# A loop glutamine and its surroundings: a nanobody against a bacterial cytochrome b5

One glutamine on this target is held by four consecutive residues of the binder. It sits in a loop beside the strands, and one CDR2 loop reaches it mostly through backbone hydrogen bonds. Around it lie a greasy patch, a few charged side chains and the chain's two ends.

The target is cytochrome b5 from *Saprospira grandis*, a member of a family of small heme proteins that carry electrons. The binder is a nanobody of 115 residues.

Target sequence: MEELPLFSRSQLALRNGQDREEIWVAYQGLIYELNGSRLWRNGQHYGQWAGQDLTAELDQKAPHSAEHLKRFKLVGQLRL

Starting binder: QVQLQESGGGLVQAGGSLRLSCAVSGITSSLYIMYWYRQAPGKQRELVAIIGRYGFEVYADSAKGRFTISRDNTKNTVYLQMDNLKPEDTAVYYCNAVYGSSRYWGQGTQVTVSS

Predicted complex (target, then binder):
């Protein structure tokens, strides 16, 4: 795998499935593409998370909740 | 000046273990993402493992179950524990830190696994 491209927060925010077709989320600086994803159960919808850094949200859930992101394609990294 | 220094490489028998270290200087924050890459002679550099800013671990398929990435923020050092080594793990291993908008590379450490 080649080096992961860096994206700004503004670039991430556009990948929300509405402004652009891509549906991206970030976790600990890693960006995953969720296109084709089934909904995360327990009242959460990928549309409400799209284009966002979910580090705090996922860390406040059950332990290892972010492990489910590993099923998705790693597409980049979020710069500070 | 940001510098990354790998250490811990060497010659090991198949089935053996090595622990690589990547010491980071010049970045006073622990908010970098660290990657381990490897490159065997005549091959393209490939990803081995990633550790996120707060410890989230990601592994390439070739490393899963055998390699463990970790970080010690008090020493500003990232490790790659490599167990059950195989001849195909023979390569130069590089650490790569990403902090802010910049990438920083170490010079590499040679790992050689004999059969």
């Amino acid at each position: 795998m080649e080096e992961l491209p860096l994206f700004s927060r503004s670039q991430l925010a556009l990948r929300n499935g509405q402004d652009r077709e891509e549906i991206w989320v970030a976790y600990q600086g890693l960006i995953y593409e969720l296109n084709g994803s089934r909904l995360w159960r327990n009242g959460q919808h990928y549309g409400q998370w799209a284009g966002q850094d979910l580090t705090a949200e996922l860390d406040q859930k059950a332990p290892h909740s972010a492990e489910h992101l590993k099923r998705f394609k790693l597409v980049g990294q979020l710069r500070l | 000046q940001v510098q990354l220094q790998e250490s811990g490489g060497g010659l090991v028998q198949a089935g053996g273990s090595l622990r690589l270290s990547c010491a980071v200087s010049g970045i006073t924050s622990s908010l970098y993402i660290m990657y381990w890459y490897r490159q065997a002679p005549g091959k393209q550099r490939e990803l081995v493992a990633i550790i996120g800013r707060y410890g989230f671990e990601v592994y390439a398929d070739s490393a899963k179950g055998r390699f463990t990435i970790s970080r010690d923020n008090t020493k500003n050092t990232v490790y790659l524990q490599m167990d059950n080594l195989k001849p195909e793990d023979t390569a130069v291993y590089y650490c790569n830190a990403v902090y802010g908008s910049s990438r920083y590379w170490g010079q590499g450490t040679q790992v050689t696994v004999s059969s």

Nothing here comes from the bench: the structures are computed, and each effect is called from how a structure prediction model scores the interface. Binder numbering simply counts along the chain.

The glutamine is Q28. In the starting model, binder R53, Y54, G55 and F56 all bond to it through their backbones. F56 also fills a patch made by the target's Y27, L30, Y32, A66 and K70. CDR1 adds I33 against G29 and L30, and Y35 against L4 and Q77. On the far side, binder R45 and R103 both form salt bridges with the target's E3. Each step below is compared with the baseline, the best design so far.

## CDR3 over the target's L6, Q77 and L80

Step 1 is V98I/G100Y, in CDR3. A quick pass suggests it hurts predicted binding, so the baseline stays. V98 rests on the target's Q77; I98 keeps that and adds L6. G100 has almost no contact, while Y100 packs against L80. Elsewhere, R45 loses its salt bridge with E3. That lost charge pair may outweigh the added greasy contact, though the model cannot say which edit is responsible.

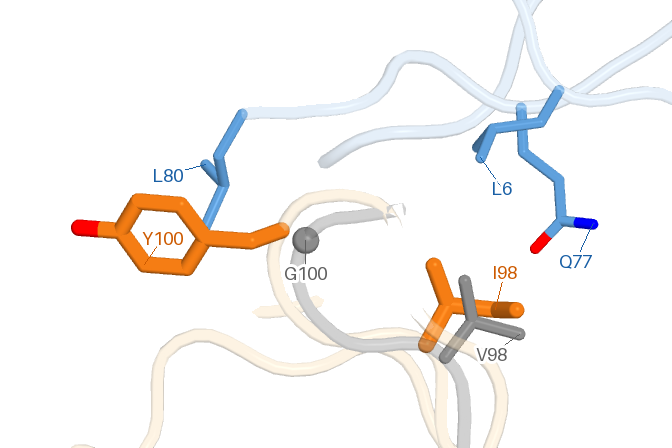
Close-up of V98I/G100Y, with the old side chains gray, the new ones orange, and the target's L6, Q77 and L80 blue. Dashes in these pictures mark polar contacts in a single prediction; the discussion ignores those that don't recur across predictions.

## CDR2 around Q28

Step 2 is G52Y/Y99S. What it does to predicted binding is weaken it, and the baseline is kept. G52, in CDR2, lies close to the target's Q28 with little real contact, and Y99, in CDR3, packs against L80. In the new model the binder sits differently: Y52 bonds to N16 and to the backbone of A13 and packs against the target's G51 and Q52, while S99 holds nothing steadily. Tyrosine is far bulkier than glycine, which may be why the original placement is not kept.

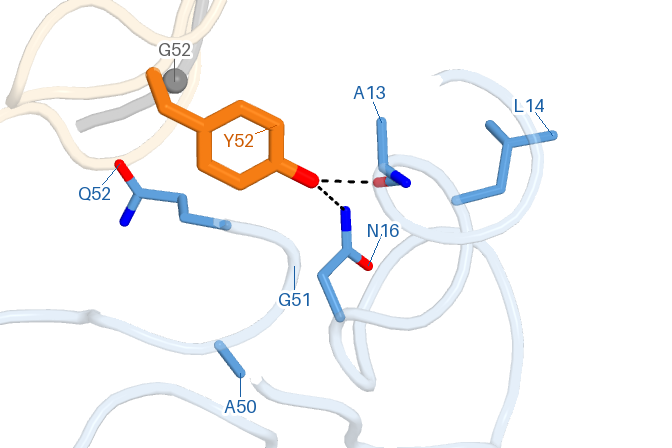
Close-up of G52Y, with the old binder laid onto the new pose and the target's A13, L14, N16, A50, G51 and Q52 drawn.

Step 3 is G52H/R53S. The likely effect is that predicted binding gets much weaker, and the edit is dropped. R53 does several jobs in the baseline: its backbone pairs with Q28, its side chain bonds to the backbone of L78, and it packs against L80. With both edits in place the model no longer settles on a placement, so there are no new contacts to read. Serine is short and uncharged, so it probably cannot replace arginine's reach; G52H may contribute too.

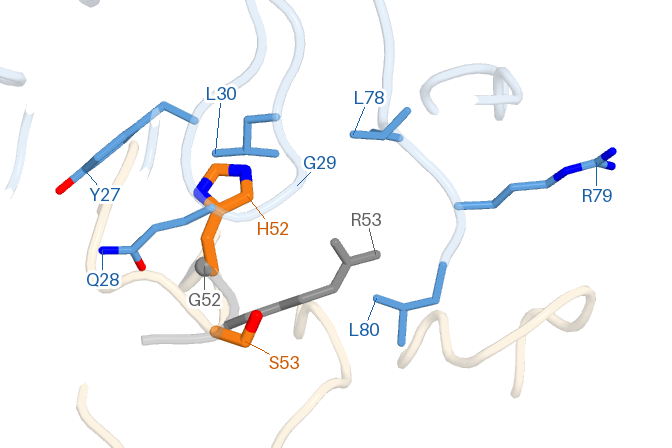
Close-up of G52H/R53S laid onto the earlier design's pose, with the target's Y27, Q28, G29, L30, L78, R79 and L80 drawn.

Step 4 is L31N/F56L. As a result, predicted affinity decreases sharply, and the baseline is unchanged. L31, in CDR1, only grazes the target's L80. F56 is the CDR2 side chain in the patch of Y27, L30, Y32, A66 and K70, and it also packs against Q28. The model finds no reliable placement for the pair. Leucine is greasy but smaller than phenylalanine and not aromatic, so it may fill the patch poorly.

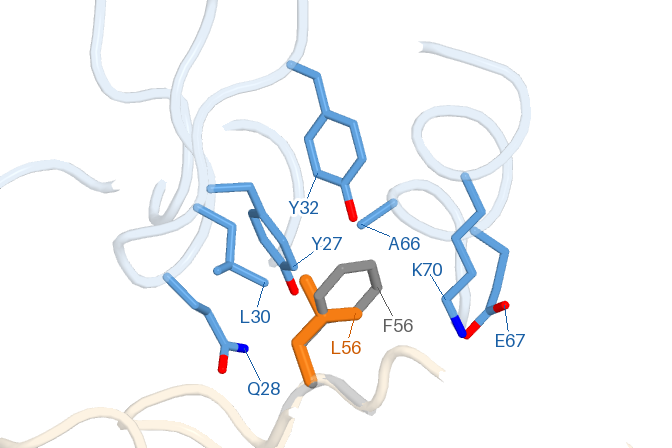
Close-up of F56L laid onto the earlier design's pose, with the target's Y27, Q28, L30, Y32, A66, E67 and K70 drawn.

## CDR3 facing E3

Step 5 is E57Q/R103N. According to the structural model, it increases binding to the target, and both edits join the baseline. Q57, in CDR2, keeps the backbone bond to K70 that E57 made. In CDR3, R103 has a salt bridge and packing with E3 and a bond to the backbone of L4; N103 keeps only a hydrogen bond to E3. L31 now packs against L80. On paper the interface loses more than it gains, so the contacts don't explain the result.

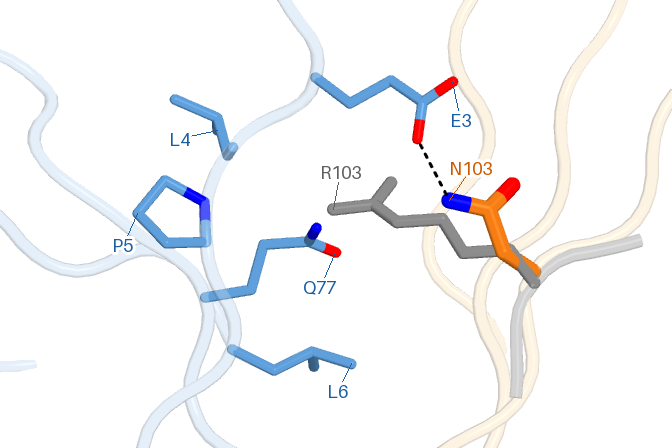
Close-up of R103N, with the target's E3, L4, P5, L6 and Q77 drawn.

## Y35 between L4 and Q77, with CDR2 alongside

Step 6 is Y35K/G52Q. The model rates this binder as likely much looser than the baseline, which stays. Y35, in CDR1, packs against the target's L4 and Q77 and hydrogen-bonds to Q77. With lysine there and glutamine at 52, no dependable placement emerges. A charged side chain is probably a poor neighbour for L4, but the two edits cannot be separated.

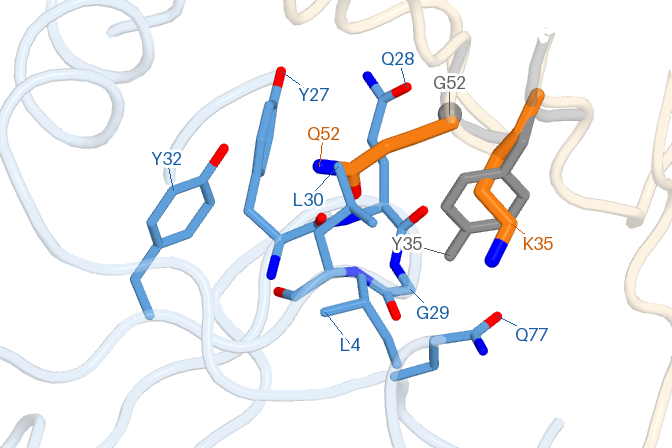
Close-up of Y35K/G52Q laid onto the earlier design's pose, with the target's L4, Y27, Q28, G29, L30, Y32 and Q77 drawn.

Step 7 is Y35W/G55K. A quick pass says it seems to hurt predicted binding badly, and it is not carried forward. Tryptophan is aromatic like tyrosine, but larger. G55 touches the target only through its backbone bond to Q28, and lysine puts a long charged chain there. The placement is lost again. Added bulk is a plausible reason at either site.

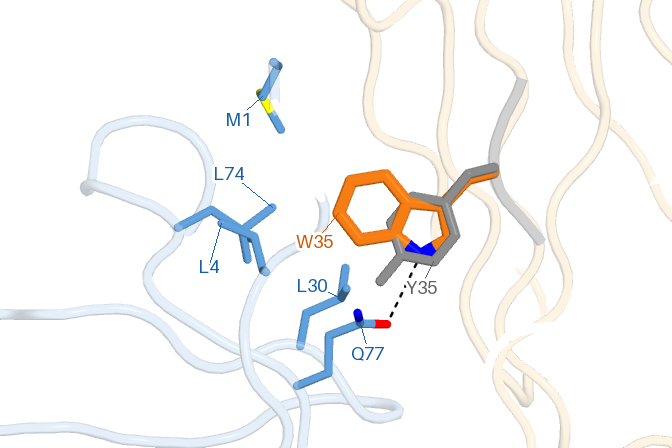
Close-up of Y35W, with the target's M1, L4, L30, L74 and Q77 drawn.

Step 8 is R53E/F56I. What it does to predicted binding is weaken it severely, so the baseline holds. R53 now packs against Q28 as well as L80, besides its bonds to Q28 and the backbone of L78. Glutamate reverses its charge, while isoleucine swaps F56's ring for a smaller greasy side chain. The model offers no trustworthy interface, and either loss could be behind it.

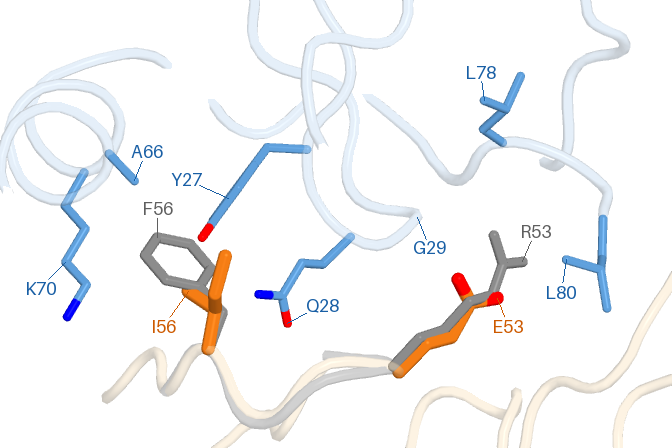
Close-up of R53E/F56I laid onto the earlier design's pose, with the target's Y27, Q28, G29, A66, K70, L78 and L80 drawn.

Step 9 is Y35Q/Y54S. The likely effect is that predicted binding gets much weaker, and the baseline remains. Glutamine can still hydrogen-bond, but it lacks the ring that Y35 lays against L4 and Q77. Y54, in CDR2, packs against the target's Q28 and T55, and serine is much smaller. With both changed, the placement is no longer reliable, perhaps because two packing side chains lose their rings together.

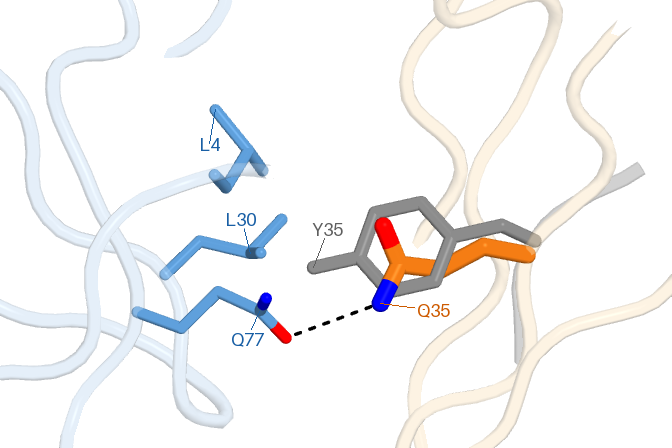
Close-up of Y35Q, with the target's L4, L30 and Q77 drawn.

Step 10 is Y35L/Y99F. As a result, predicted affinity decreases, though less drastically than in the step before, and the edit is dropped. Here the binding pose can be read. L35 still packs against L4 but loses both the packing and the hydrogen bond with Q77. F99 no longer keeps Y99's contact with L80. Leucine has no polar group to offer Q77, which probably costs something.

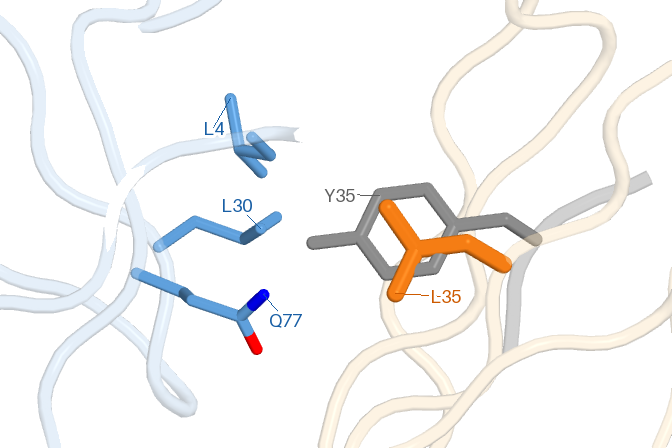
Close-up of Y35L, with the target's L4, L30 and Q77 drawn.

## Position 103 again, and the F56 patch

Step 11 is M34V/N103R. According to the structural model, it decreases binding to the target, so N103 stays. M34, in CDR1, has no steady contact with the target, and neither does V34. R103 regains the salt bridge and packing with E3 and the bond to the backbone of L4, and adds packing against L6. More contacts come with a worse prediction, and the contacts don't show why.

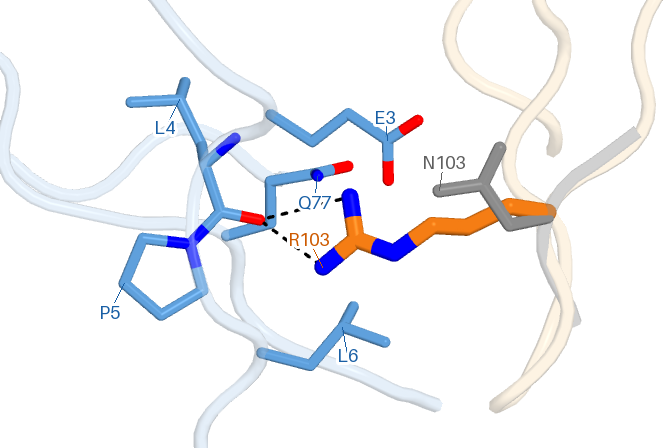
Close-up of N103R, with the target's E3, L4, P5, L6 and Q77 drawn.

Step 12 is F56W/N103H. This binder is predicted to be far looser than the baseline, and it is set aside. Tryptophan keeps F56's aromatic character but is larger, and H103 replaces the asparagine that bonds to E3. No stable placement is predicted. The patch may have no room for the extra size, though N103H could share the blame.

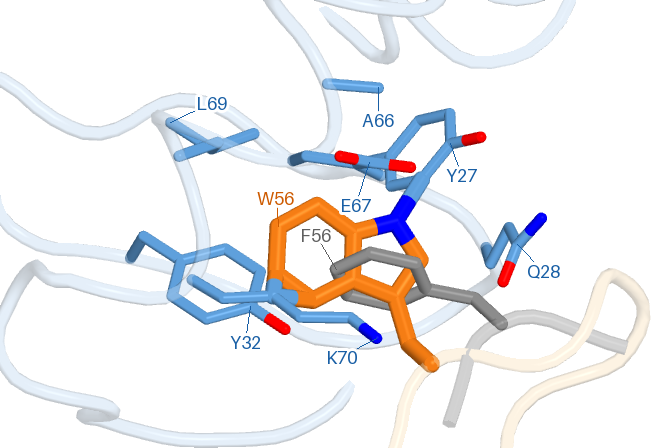
Close-up of F56W, with the target's Y27, Q28, Y32, A66, E67, L69 and K70 drawn.

## Y54 beside T55 and D59

Step 13 is Y54S/S101Q. A quick pass finds it very harmful to predicted binding, and the baseline stays. S54 keeps its backbone bond to Q28 and some packing there, but loses T55. Q101, in CDR3, packs against R79, which S101 hardly reaches. F56 trades its contact with L30 for one with E67. Serine's small size fits the lost packing, but the drop is larger than these changes would suggest.

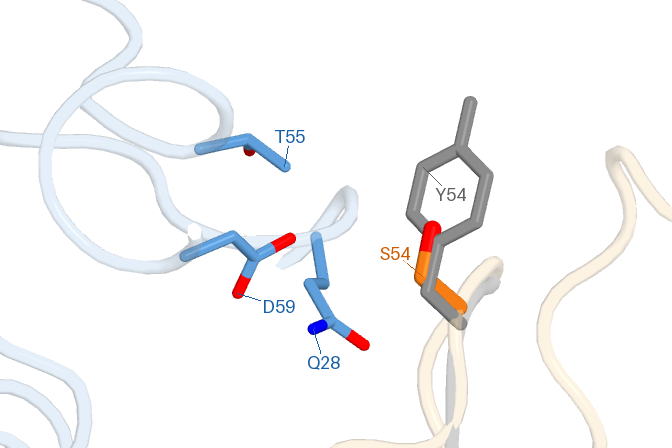
Close-up of Y54S, with the target's Q28, T55 and D59 drawn.

Step 14 is Y54R/V98L. What it does to predicted binding is strengthen it, and both edits enter the baseline. R54 keeps everything Y54 had with Q28 and T55 and adds a salt bridge with D59. L98 keeps Q77 and adds L6. N103 switches its hydrogen bond from E3 to Q77, and Y99 loses L80. The new pairing of opposite charges is a likely contributor, alongside L98's wider greasy contact.

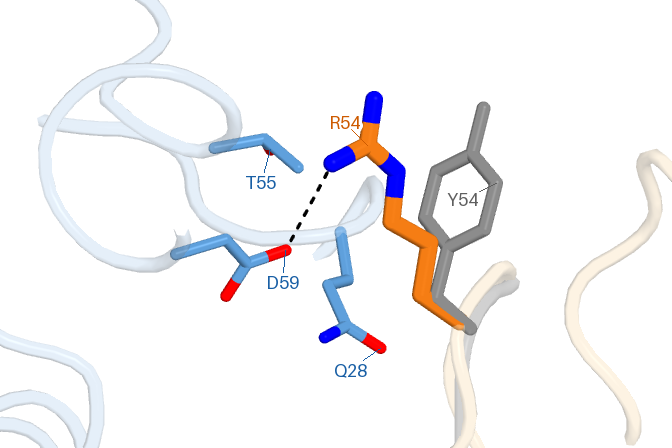
Close-up of Y54R, with the target's Q28, T55 and D59 drawn.

## The greasy patch and its rim

Step 15 is F56Y/N103K. The likely effect is that predicted binding gets much weaker, and neither edit is kept. Tyrosine is phenylalanine plus a hydroxyl, so this is a small change in shape but a real one in polarity. N103 now packs against E3 and bonds to Q77; lysine brings a positive charge instead. The model loses its confident placement. The added polar group may suit the patch badly, but N103K is not ruled out.

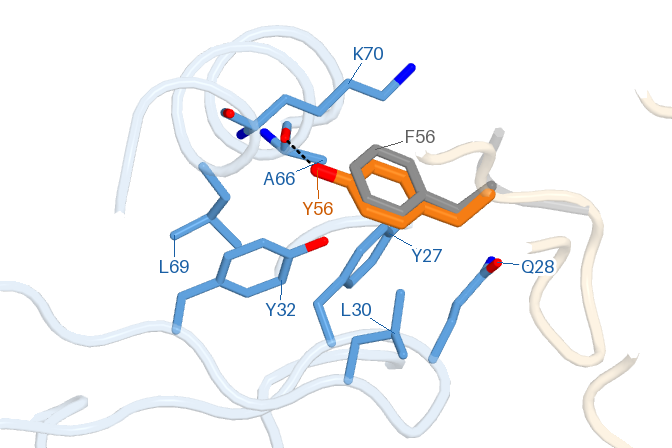
Close-up of F56Y, with the target's Y27, Q28, L30, Y32, A66, L69 and K70 drawn.

Step 16 is I33Y/S101L. As a result, predicted affinity decreases heavily, and the baseline is retained. I33, in CDR1, packs against the target's G29 and L30, while S101 scarcely meets L6 and R79. No firm placement survives the two edits. Tyrosine is larger and more polar than isoleucine, a plausible problem beside L30.

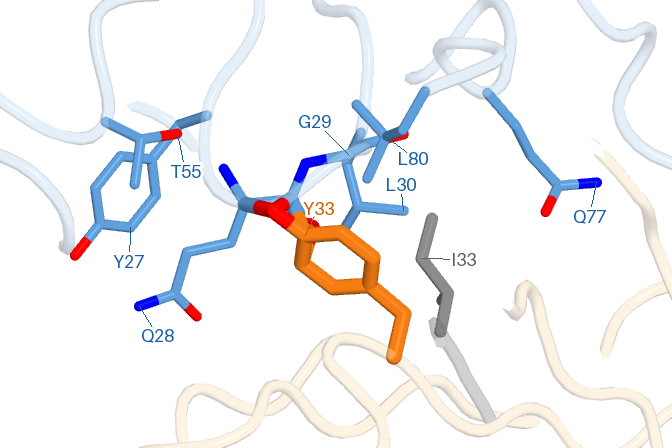
Close-up of I33Y, with the target's Y27, Q28, G29, L30, T55, Q77 and L80 drawn.

Step 17 is G55N/F56A. According to the structural model, it greatly decreases binding to the target, and it goes no further. Alanine removes nearly all of the side chain that covers Y27, Q28, L30, Y32, A66 and K70, while N55 adds bulk where G55 gives only its backbone. The predicted placement falls apart, perhaps because the patch is left unfilled.

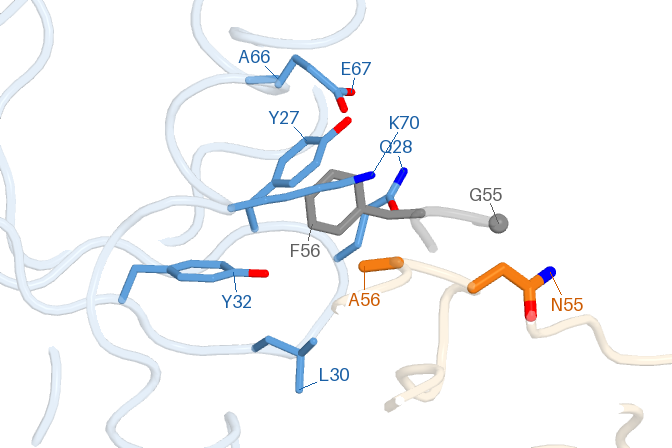
Close-up of G55N/F56A, with the target's Y27, Q28, L30, Y32, A66, E67 and K70 drawn.

## G52 and S101

Step 18 is G52A/S101Q. The model puts this binder as likely tighter than the baseline, and both edits are carried forward. A52 packs against Q28 and L30, where G52 has only marginal contact. Q101 packs against R79 and hydrogen-bonds to it. R53 again packs against Q28. A small methyl group and a longer polar side chain each add contact, so both may help.

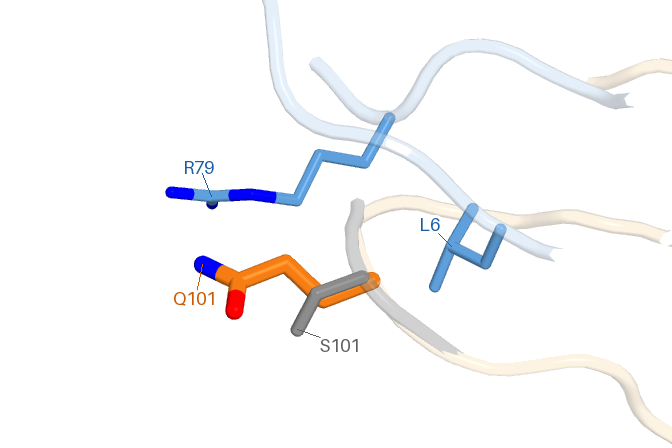
Close-up of S101Q, with the target's L6 and R79 drawn.

## The final design

The last baseline is the best design overall, and it is predicted to be far better than the start. It carries G52A, Y54R, E57Q, V98L, S101Q and R103N.

Final binder: QVQLQESGGGLVQAGGSLRLSCAVSGITSSLYIMYWYRQAPGKQRELVAIIARRGFQVYADSAKGRFTISRDNTKNTVYLQMDNLKPEDTAVYYCNALYGQSNYWGQGTQVTVSS

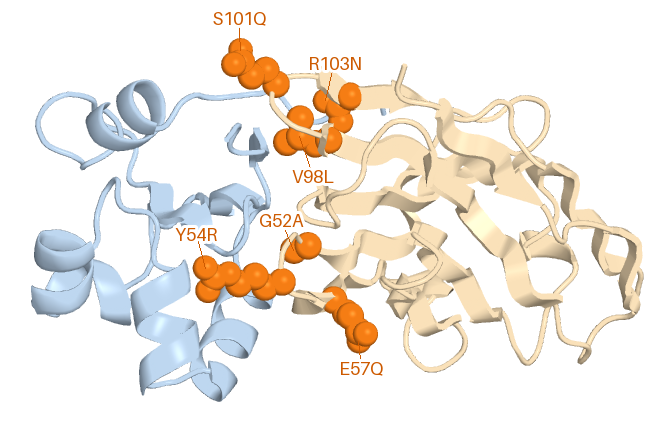
The whole final complex, with the target pale blue, the binder pale orange, and the side chains that differ from the start as orange spheres.

## What this target wants from a binder

The predictions favor a CDR2 loop that holds Q28 through its backbone and sends a phenylalanine into the patch beside it. At 56, leucine, isoleucine, alanine, tryptophan and tyrosine are all predicted to do far worse. Each arrives with another edit, but the partners differ every time, so the preference for phenylalanine looks firm.

Around it, small residues are favored where space seems short. Alanine at 52 is in the best design, while tyrosine, histidine and glutamine there all come with predicted losses. G55 is best left alone, since lysine and asparagine both accompany severe ones. R53 also looks worth keeping, as neither serine nor glutamate appears to stand in for it. These readings all rest on paired edits.

At 54, the predictions favor a long side chain, and a positive one can pair with D59; serine does badly both times. At 35, tyrosine serves L4 and Q77 together, and lysine, tryptophan, glutamine and leucine all come out worse. I33 suits G29 and L30, on the evidence of a single paired trial.

In CDR3, leucine at 98 and glutamine at 101 belong to the best design, reaching L6 and Q77, and R79. Glutamine at 101 also appears in a losing pair with Y54S, so it does not seem to make up for a poorer CDR2. At 103, asparagine is favored over arginine, even though arginine makes the salt bridge with E3. The predictions therefore advise against counting contacts: protect the fit around Q28 and F56 first, then add charge or reach at the rim.